# Design review: a nanobody against ribonuclease H

The starting design is a 120-residue nanobody that lays its CDR3 along an exposed strand of a ribonuclease H from an unclassified Chloroflexota bacterium. All structures and outcomes here are computed, and none has been tested experimentally.

Target sequence: MIEIYTDGACKGNPGKGGWAAIIINQGNKSLISGANEHTTNNKMELTAVIRALETLVPGQTATVFSDSQYVINSITRNWKRNANLELWKEFDLLNQNLTVTWKWVKGHSGHALNEEADQLANKEVEKMNNKTT

Starting nanobody: QVQLVESGGGLVQAGGSLRLSCAASGSFRSILRMGWYRQAPGKQREVVATSNDDGSTTYADSVKGRFTISRDNDKNTVDLQMNNLKPEDTADYYCRALFMESETTFTHYWGQGTQVTVSS

Predicted complex (target, then binder):
């Protein structure tokens, strides 16, 4: 059983952003994260999911926990994907080779791993600010 | 636990027709999307057609005008009517569905597949 907890952060829209994913694979915890100097919150939320799914082997089963209405609704509803088209193409190629359960979690709910992913994403943004000093 | 079971595959001559069917069963609140994918030997899996719960449909360019997807929400089935079949339509055909298990939990499932062979 694989559990993935994702979050994105962005200071401004657009602005400096960060993304993070926490991957729990049979009790083993992995952390991945990254930054982008000019991005949006929705782009970082989706990037976190894509980078997490890239760590999986085709045919694997996972549960992804996200507090992003943009990500969850874009997957579960027939939304027109007018933005982030390149990222959605990457997502579709990965997703069609996996068995994923999508769980929407309410932001600010106190869930420890979602809070940890949020902290990691924000640390990526803070790193970029520190680099300019 | 949910299950998708395909039927209707087989051997057919070029120019012929087949109808594939996929039935969903198990515990879920609703099915948001049902569709058909295919994979020929040595090729990447590709989407053939999808049907959303709002009635909208999509088709791959290679099958437009020849294939028709239809969905029965009462029976939880999705069918693919395949007309004017060509040898390049030869593939394993897979049913895929997106289930709403709760207001916050959504899962994609795959069927086991059904083989379609189109002979010249």
């Amino acid at each position: 059983m694989i559990e993935i907890y994702t979050d994105g952060a962005c200071k401004g829209n657009p602005g400096k952003g960060g993304w993070a994913a926490i991957i729990i694979n049979q009790g083993n915890k992995s952390l991945i994260s990254g930054a982008n100097e000019h991005t949006t919150n929705n782009k970082m939320e989706l990037t976190a999911v894509i980078r997490a799914l890239e760590t999986l082997v085709p045919g694997q089963t996972a549960t992804v926990f996200s507090d992003s209405q943009y990500v969850i609704n874009s997957i579960t509803r027939n939304w027109k994907r007018n933005a982030n088209l390149e990222l959605w193409k990457e997502f579709d190629l990965l997703n069609q080779n996996l068995t994923v359960t999508w769980k929407w979690v309410k932001g600010h709910s106190g869930h420890a791993l979602n809070e940890e992913a949020d902290q990691l994403a924000n640390k990526e943004v803070e790193k970029m600010n520190n680099k300019t000093t | 636990q949910v299950q998708l079971v395909e039927s209707g595959g087989g051997l057919v001559q070029a120019g012929g027709s087949l109808r594939l069917s996929c039935a969903a069963s198990g515990s879920f609140r609703s099915i948001l999307r049902m569709g058909w994918y295919r994979q020929a030997p040595g090729k990447q899996r590709e989407v053939v057609a999808t049907s959303n719960d709002d009635g909208s449909t999509t088709y791959a360019d290679s099958v437009k005008g020849r294939f028709t997807i239809s969905r029965d929400n009462d029976k939880n089935t999705v069918d693919l009517q395949m007309n004017n079949l060509k040898p390049e339509d030869t593939a394993d055909y897979y049913c895929r569905a997106l289930f709403m298990e709760s207001e916050t939990t959504f899962t994609h499932y795959w069927g086991q597949g059904t083989q379609v062979t189109v002979s010249s």

Numbering is sequential along each chain, not by an antibody scheme. Binder T104, F106 and H108 form backbone hydrogen bonds with target W104, W102 and V100, respectively. Binder L32, L98 and F106 gather around T76 on a neighbouring target helix, while CDR2 reaches target N78. Every replacement is in the binder and is made on the running best, initially this design.

## 1. N52Q, T105M and F106N

Together, N52Q, T105M and F106N are expected to reduce affinity sharply. Originally, N52 in CDR2 touches target N78, while in CDR3, T105 meets target K103 and F106 nestles against target I72, T76 and W102. The variant has no reliable pose. Putting a small amide into that largely nonpolar patch is a plausible cause, though the three effects cannot be separated.

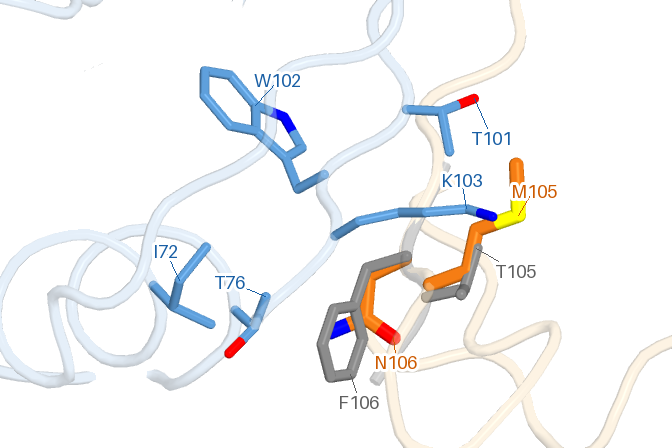
F106N and T105M overlaid on the earlier pose near target I72, T76, W102 and K103, with old side chains gray, new ones orange and target residues blue. Dashes in these pictures mark polar contacts in a single prediction; the text follows the consensus of the predictions, so the two can differ.

## 2. L32F, R96Y and L98P

Combining L32F, R96Y and L98P gives a large expected reduction in affinity. Both leucines, in CDR1 and CDR3, rest against target T76, and binder R96 hydrogen-bonds to the backbone of target N95. The variant cannot be placed with confidence. Phenylalanine may crowd the helix, tyrosine may miss the bond, or proline may distort CDR3.

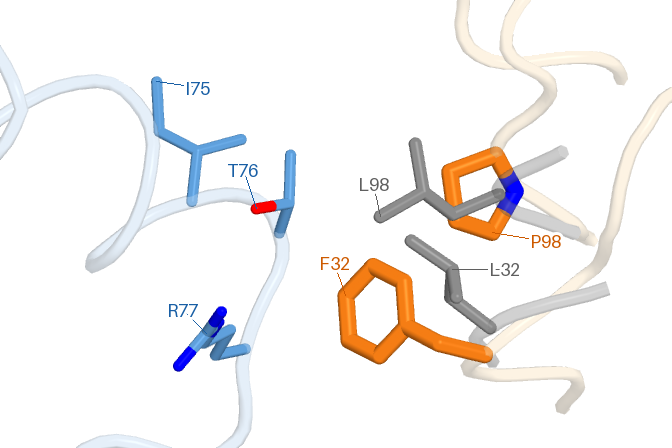
L32F and L98P superimposed on the earlier pose beside target I75, T76 and R77.

## 3. R96Y, T105V and F106L

With R96Y, T105V and F106L, affinity is expected to fall steeply. These CDR3 positions originally contact the target at N95, K103 and the I72, T76 and W102 patch, respectively, and no dependable pose remains. Leucine preserves hydrophobicity but lacks a broad ring, which may matter, although the other replacements could be responsible.

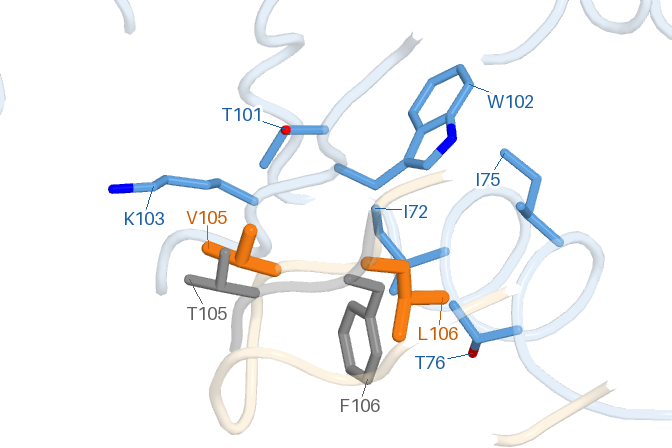
F106L and T105V laid onto the earlier pose near target I72, T76, W102 and K103.

## 4. N52G

N52G alone is expected to reduce affinity. Glycine removes the side chain that touches target N78, and the pose becomes uncertain. Asparagine may help seat CDR2, through that contact or by steadying the loop.

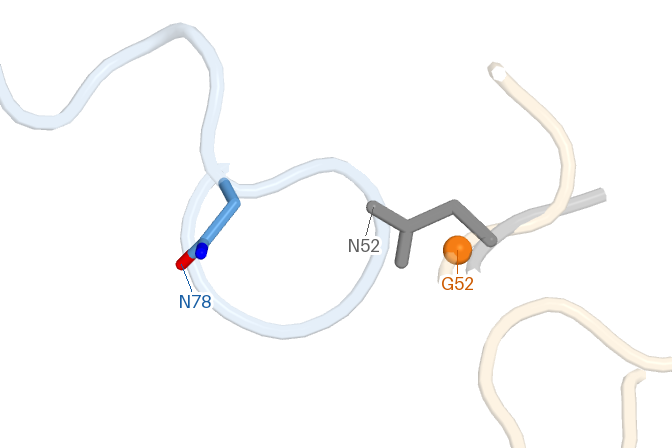
N52G beside target N78.

## 5. R33Q, T105L and T107I

The variant carrying R33Q, T105L and T107I is expected to enhance affinity and becomes the running best. In CDR1, Q33 gives up arginine's hydrogen bond to the backbone of target I75. Binder L105 touches target T101 as well as K103, and I107 still leans on T101 without threonine's hydrogen bond.

Elsewhere, binder D54 and T104 gain hydrogen bonds to target N78 and K103, respectively, and binder L98 reaches target I75. The gain may reflect a resettled interface, and no single replacement can be credited.

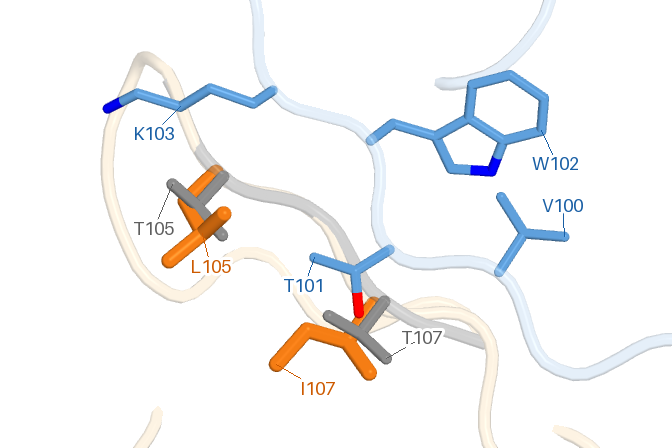
T105L and T107I along target V100, T101, W102 and K103.

## 6. L32Q and D54Y

A steep drop in affinity is expected from L32Q with D54Y. Before the change, L32 lies against target T76, and D54 in CDR2 hydrogen-bonds to target N78. Afterwards, no pose is trustworthy. Either a polar group at a nonpolar contact or a bulky ring at a small polar one could be disruptive.

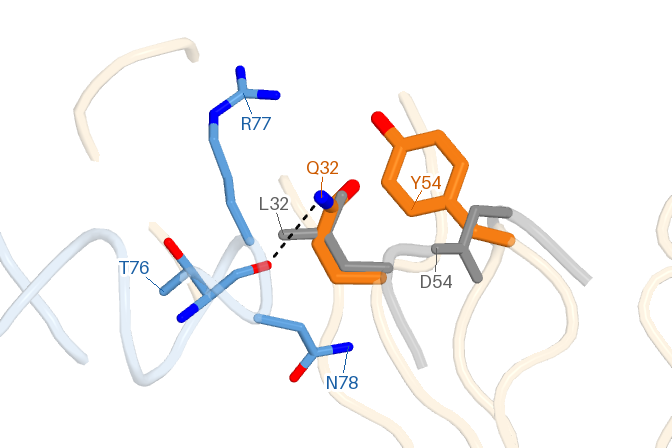
L32Q and D54Y near target T76, R77 and N78.

## 7. T104D, L105Y and H108A

T104D, L105Y and H108A are expected to reduce affinity greatly. In the running best, binder T104 contacts target K103 and W104, L105 covers target T101 and K103, and H108 hydrogen-bonds to target N95 and W102. The variant has no settled placement. Alanine cannot make histidine's side-chain bonds, and aspartate generally suits strands poorly, so the pairing may suffer at both ends.

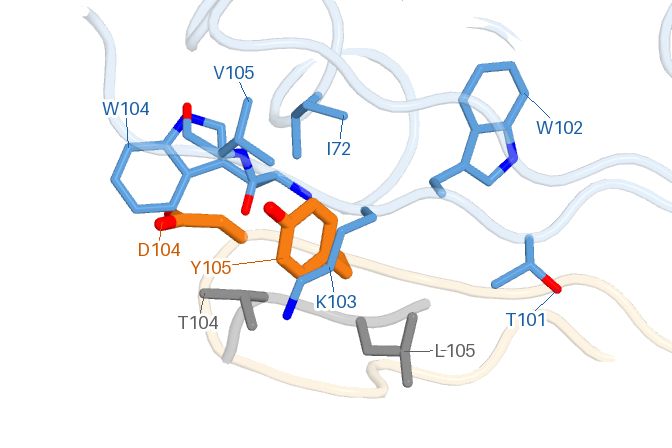
L105Y and T104D overlaid on the earlier pose along target T101 through V105.

## 8. N52Y and F106L

Pairing N52Y with F106L brings a large expected loss of affinity. N52 has been hydrogen-bonding to target N78, with F106 against target I72, T76 and W102, and the new complex is not reliably modelled. Both variants containing F106L fare badly, but neither isolates it.

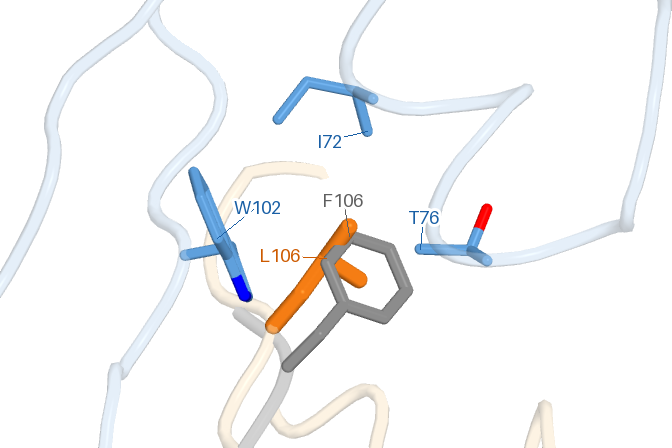
F106L facing target I72, T76 and W102.

## 9. T58N and L105T

T58N and L105T together are expected to enhance affinity, and both enter the running best. Position 58 in CDR2 has no lasting target contact with either side chain. The restored T105 touches only target K103, and the contacts gained by binder D54, L98 and T104 in variant 5 disappear. The contacts do not explain this improvement, though threonine's preference for strands might contribute.

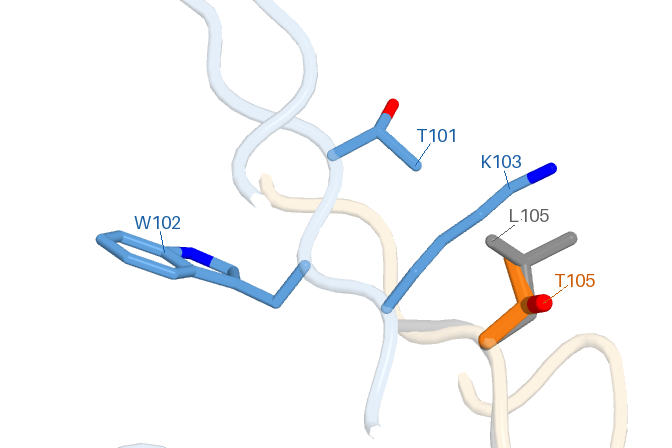
L105T beside target T101, W102 and K103.

## 10. L98N

On its own, L98N is expected to reduce affinity severely. Leucine sits against target T76, whereas the asparagine variant finds no convincing pose. The likely cost is leucine's close fit to the helix, which a shorter, polar side chain would struggle to reproduce.

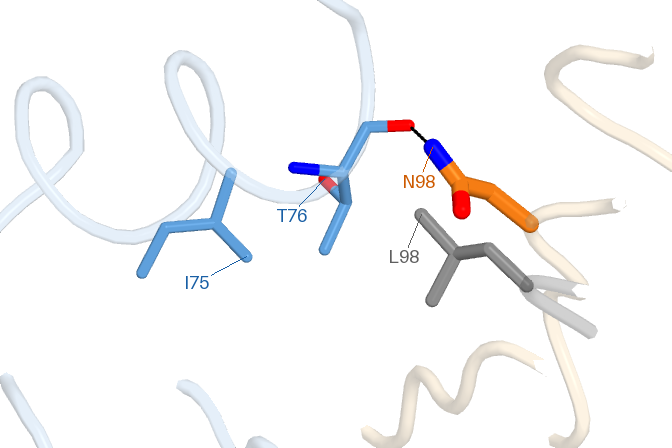
L98N near target I75 and T76.

## 11. N52I, T104L and F106T

Affinity is expected to drop sharply with N52I, T104L and F106T. N52 has no persistent target contact at this stage, but binder T104 adjoins target W104, and F106 meets target I72 and T76. The variant's placement is unresolved. Threonine would cover much less of the helix than the ring does, though it cannot be singled out.

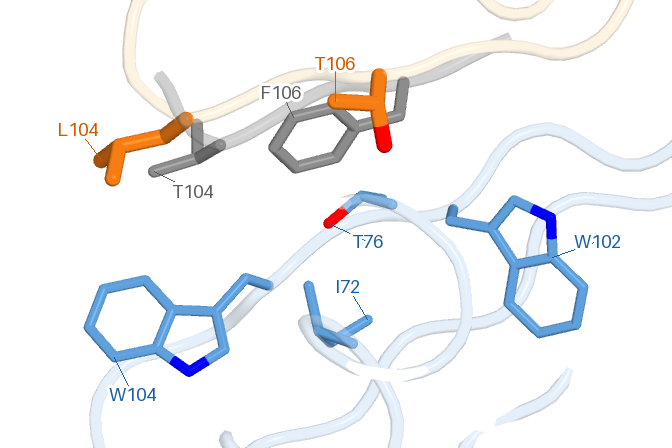
F106T and T104L laid onto the earlier pose near target I72, T76, W102 and W104.

## 12. L98I

For L98I, the expected reduction in affinity is large. Leucine's contact with target T76 again gives way to an uncertain pose. Isoleucine is just as large and nonpolar but branches closer to the backbone. Taken with L98N, this suggests that the position needs leucine's shape as well as its hydrophobicity.

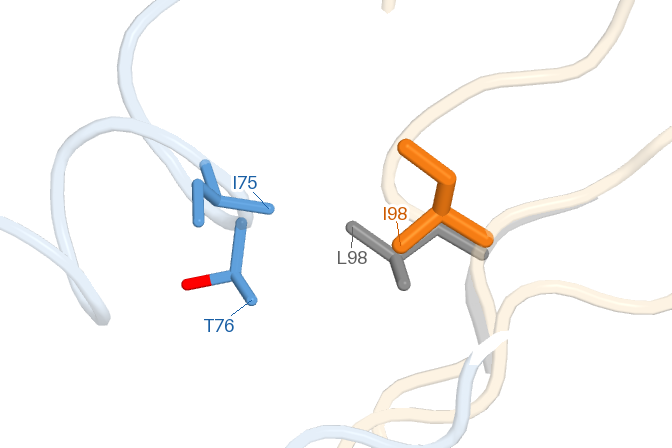
L98I beside target I75 and T76.

## 13. F106W

The single replacement F106W is expected to enhance affinity and is carried into the running best. Phenylalanine's ring touches target I72 and T76 at this stage. Tryptophan keeps both, along with the backbone bond to target W102, and adds side-chain contact with target W102 and W104. Its larger ring probably fills the space between helix and strand more completely. Binder Q33 also gains contact with target W79, while binder T104 no longer presses against target W104.

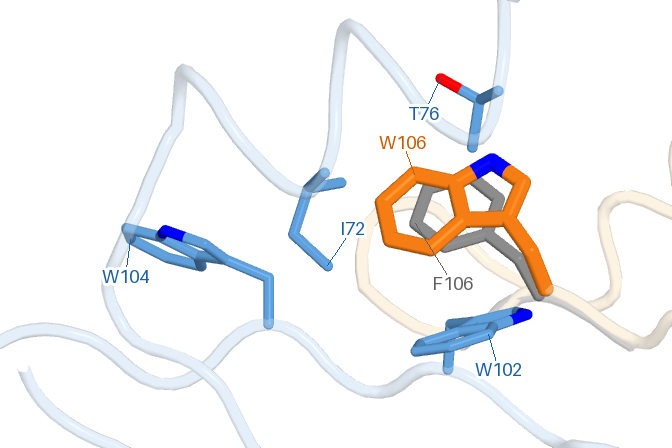
F106W among target I72, T76, W102 and W104.

## 14. N52R and I107F

N52R with I107F is expected to reduce affinity substantially. N52 now lies against target W79, and arginine trades this for a hydrogen bond to the backbone of target T76 and contact with R77 and N78. F107 rests on target T101, which isoleucine only grazes.

However, binder Q33 loses target N78 and W79, and binder D53 loses its salt bridge to target R77. The new contacts apparently do not repay the loss of this network.

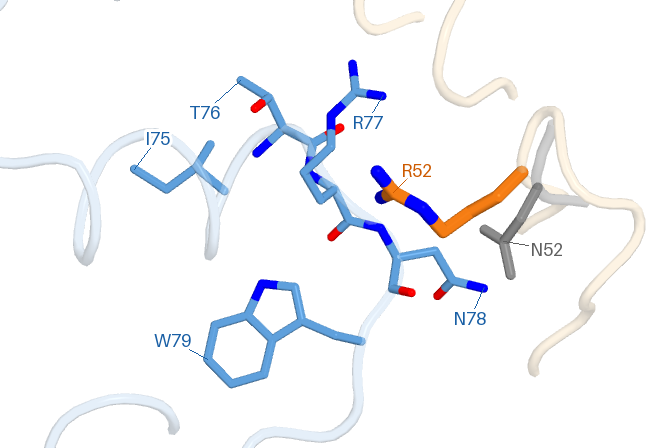
N52R near target I75, T76, R77, N78 and W79.

## 15. Q33N, D54E and I107L

Much lower affinity is expected for Q33N, D54E and I107L combined. The shorter N33 loses glutamine's contacts with target N78 and W79, and the longer E54 loses aspartate's hydrogen bond to W79. L107 settles against target T101, but binder N52 and D53 lose target W79 and R77, respectively. Since the polar groups are preserved, side-chain reach may be what matters.

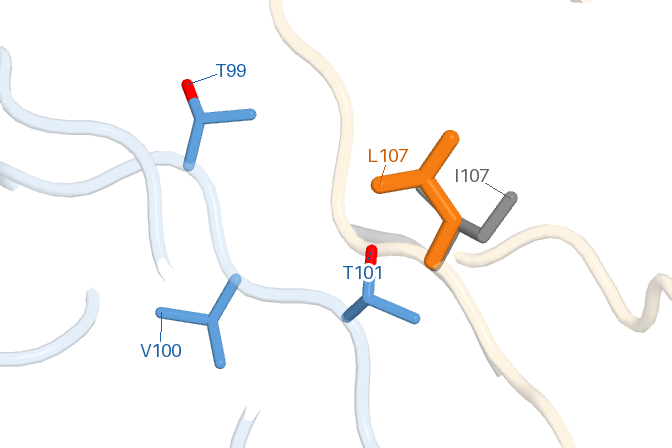
I107L alongside target T99, V100 and T101.

## 16. I107T and H108F

I107T and H108F are expected to reduce affinity considerably. T107 recovers its hydrogen bond to target T101. F108 touches target I75 and W102 but loses histidine's hydrogen bonds to target N95 and W102, as well as the backbone pairing with V100. Binder Q33 and N52 also lose their hold on the target helix. Losing histidine's polar anchoring is a plausible, though not isolated, cause.

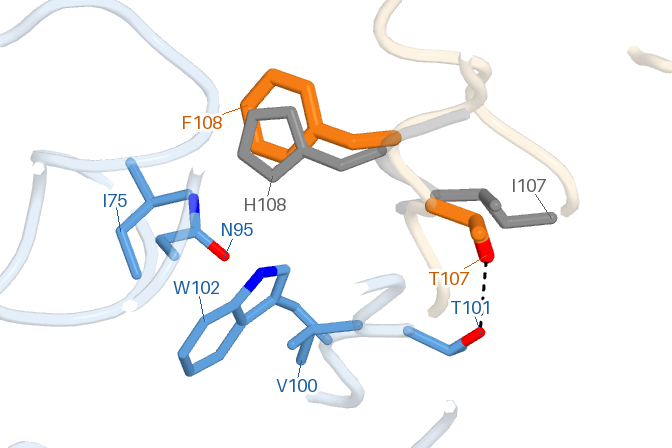
H108F and I107T near target I75, N95, V100, T101 and W102.

## What this target wants

The best design overall is variant 13, which differs from the start by R33Q, T58N, F106W and T107I. Its modelled interface is confident, and its expected affinity is far higher than the starting design's.

Final nanobody: QVQLVESGGGLVQAGGSLRLSCAASGSFRSILQMGWYRQAPGKQREVVATSNDDGSTNYADSVKGRFTISRDNDKNTVDLQMNNLKPEDTADYYCRALFMESETTWIHYWGQGTQVTVSS

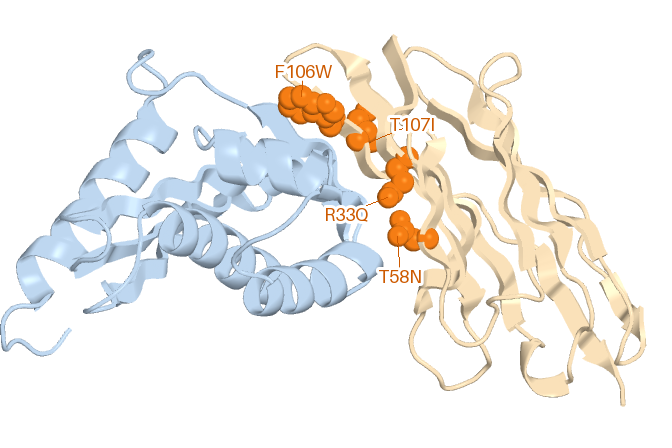
The final complex, with the target pale blue, the binder pale orange and side chains that differ from the start as orange spheres.

The predictions favor a CDR3 that pairs through binder positions 104, 106 and 108 with target W104, W102 and V100. Single replacements give the firmest guidance: tryptophan at 106 to span helix and strand, leucine at 98 against target T76, and asparagine over glycine at 52.

Grouped replacements more tentatively support leucine at binder 32, threonine at 104 and 105, arginine at 96 and histidine at 108, the last two bonding to target N95. Binder Q33, N52, D53 and D54 supply a polar network suited to target R77, N78 and W79. Framework R45 and W110 meet target Q96 but remain untested.

The predictions argue against shrinking binder position 106, changing leucine's shape at 98, or altering the reach of the polar side chains. Extra contact at 107 offers no rescue when that network is lost.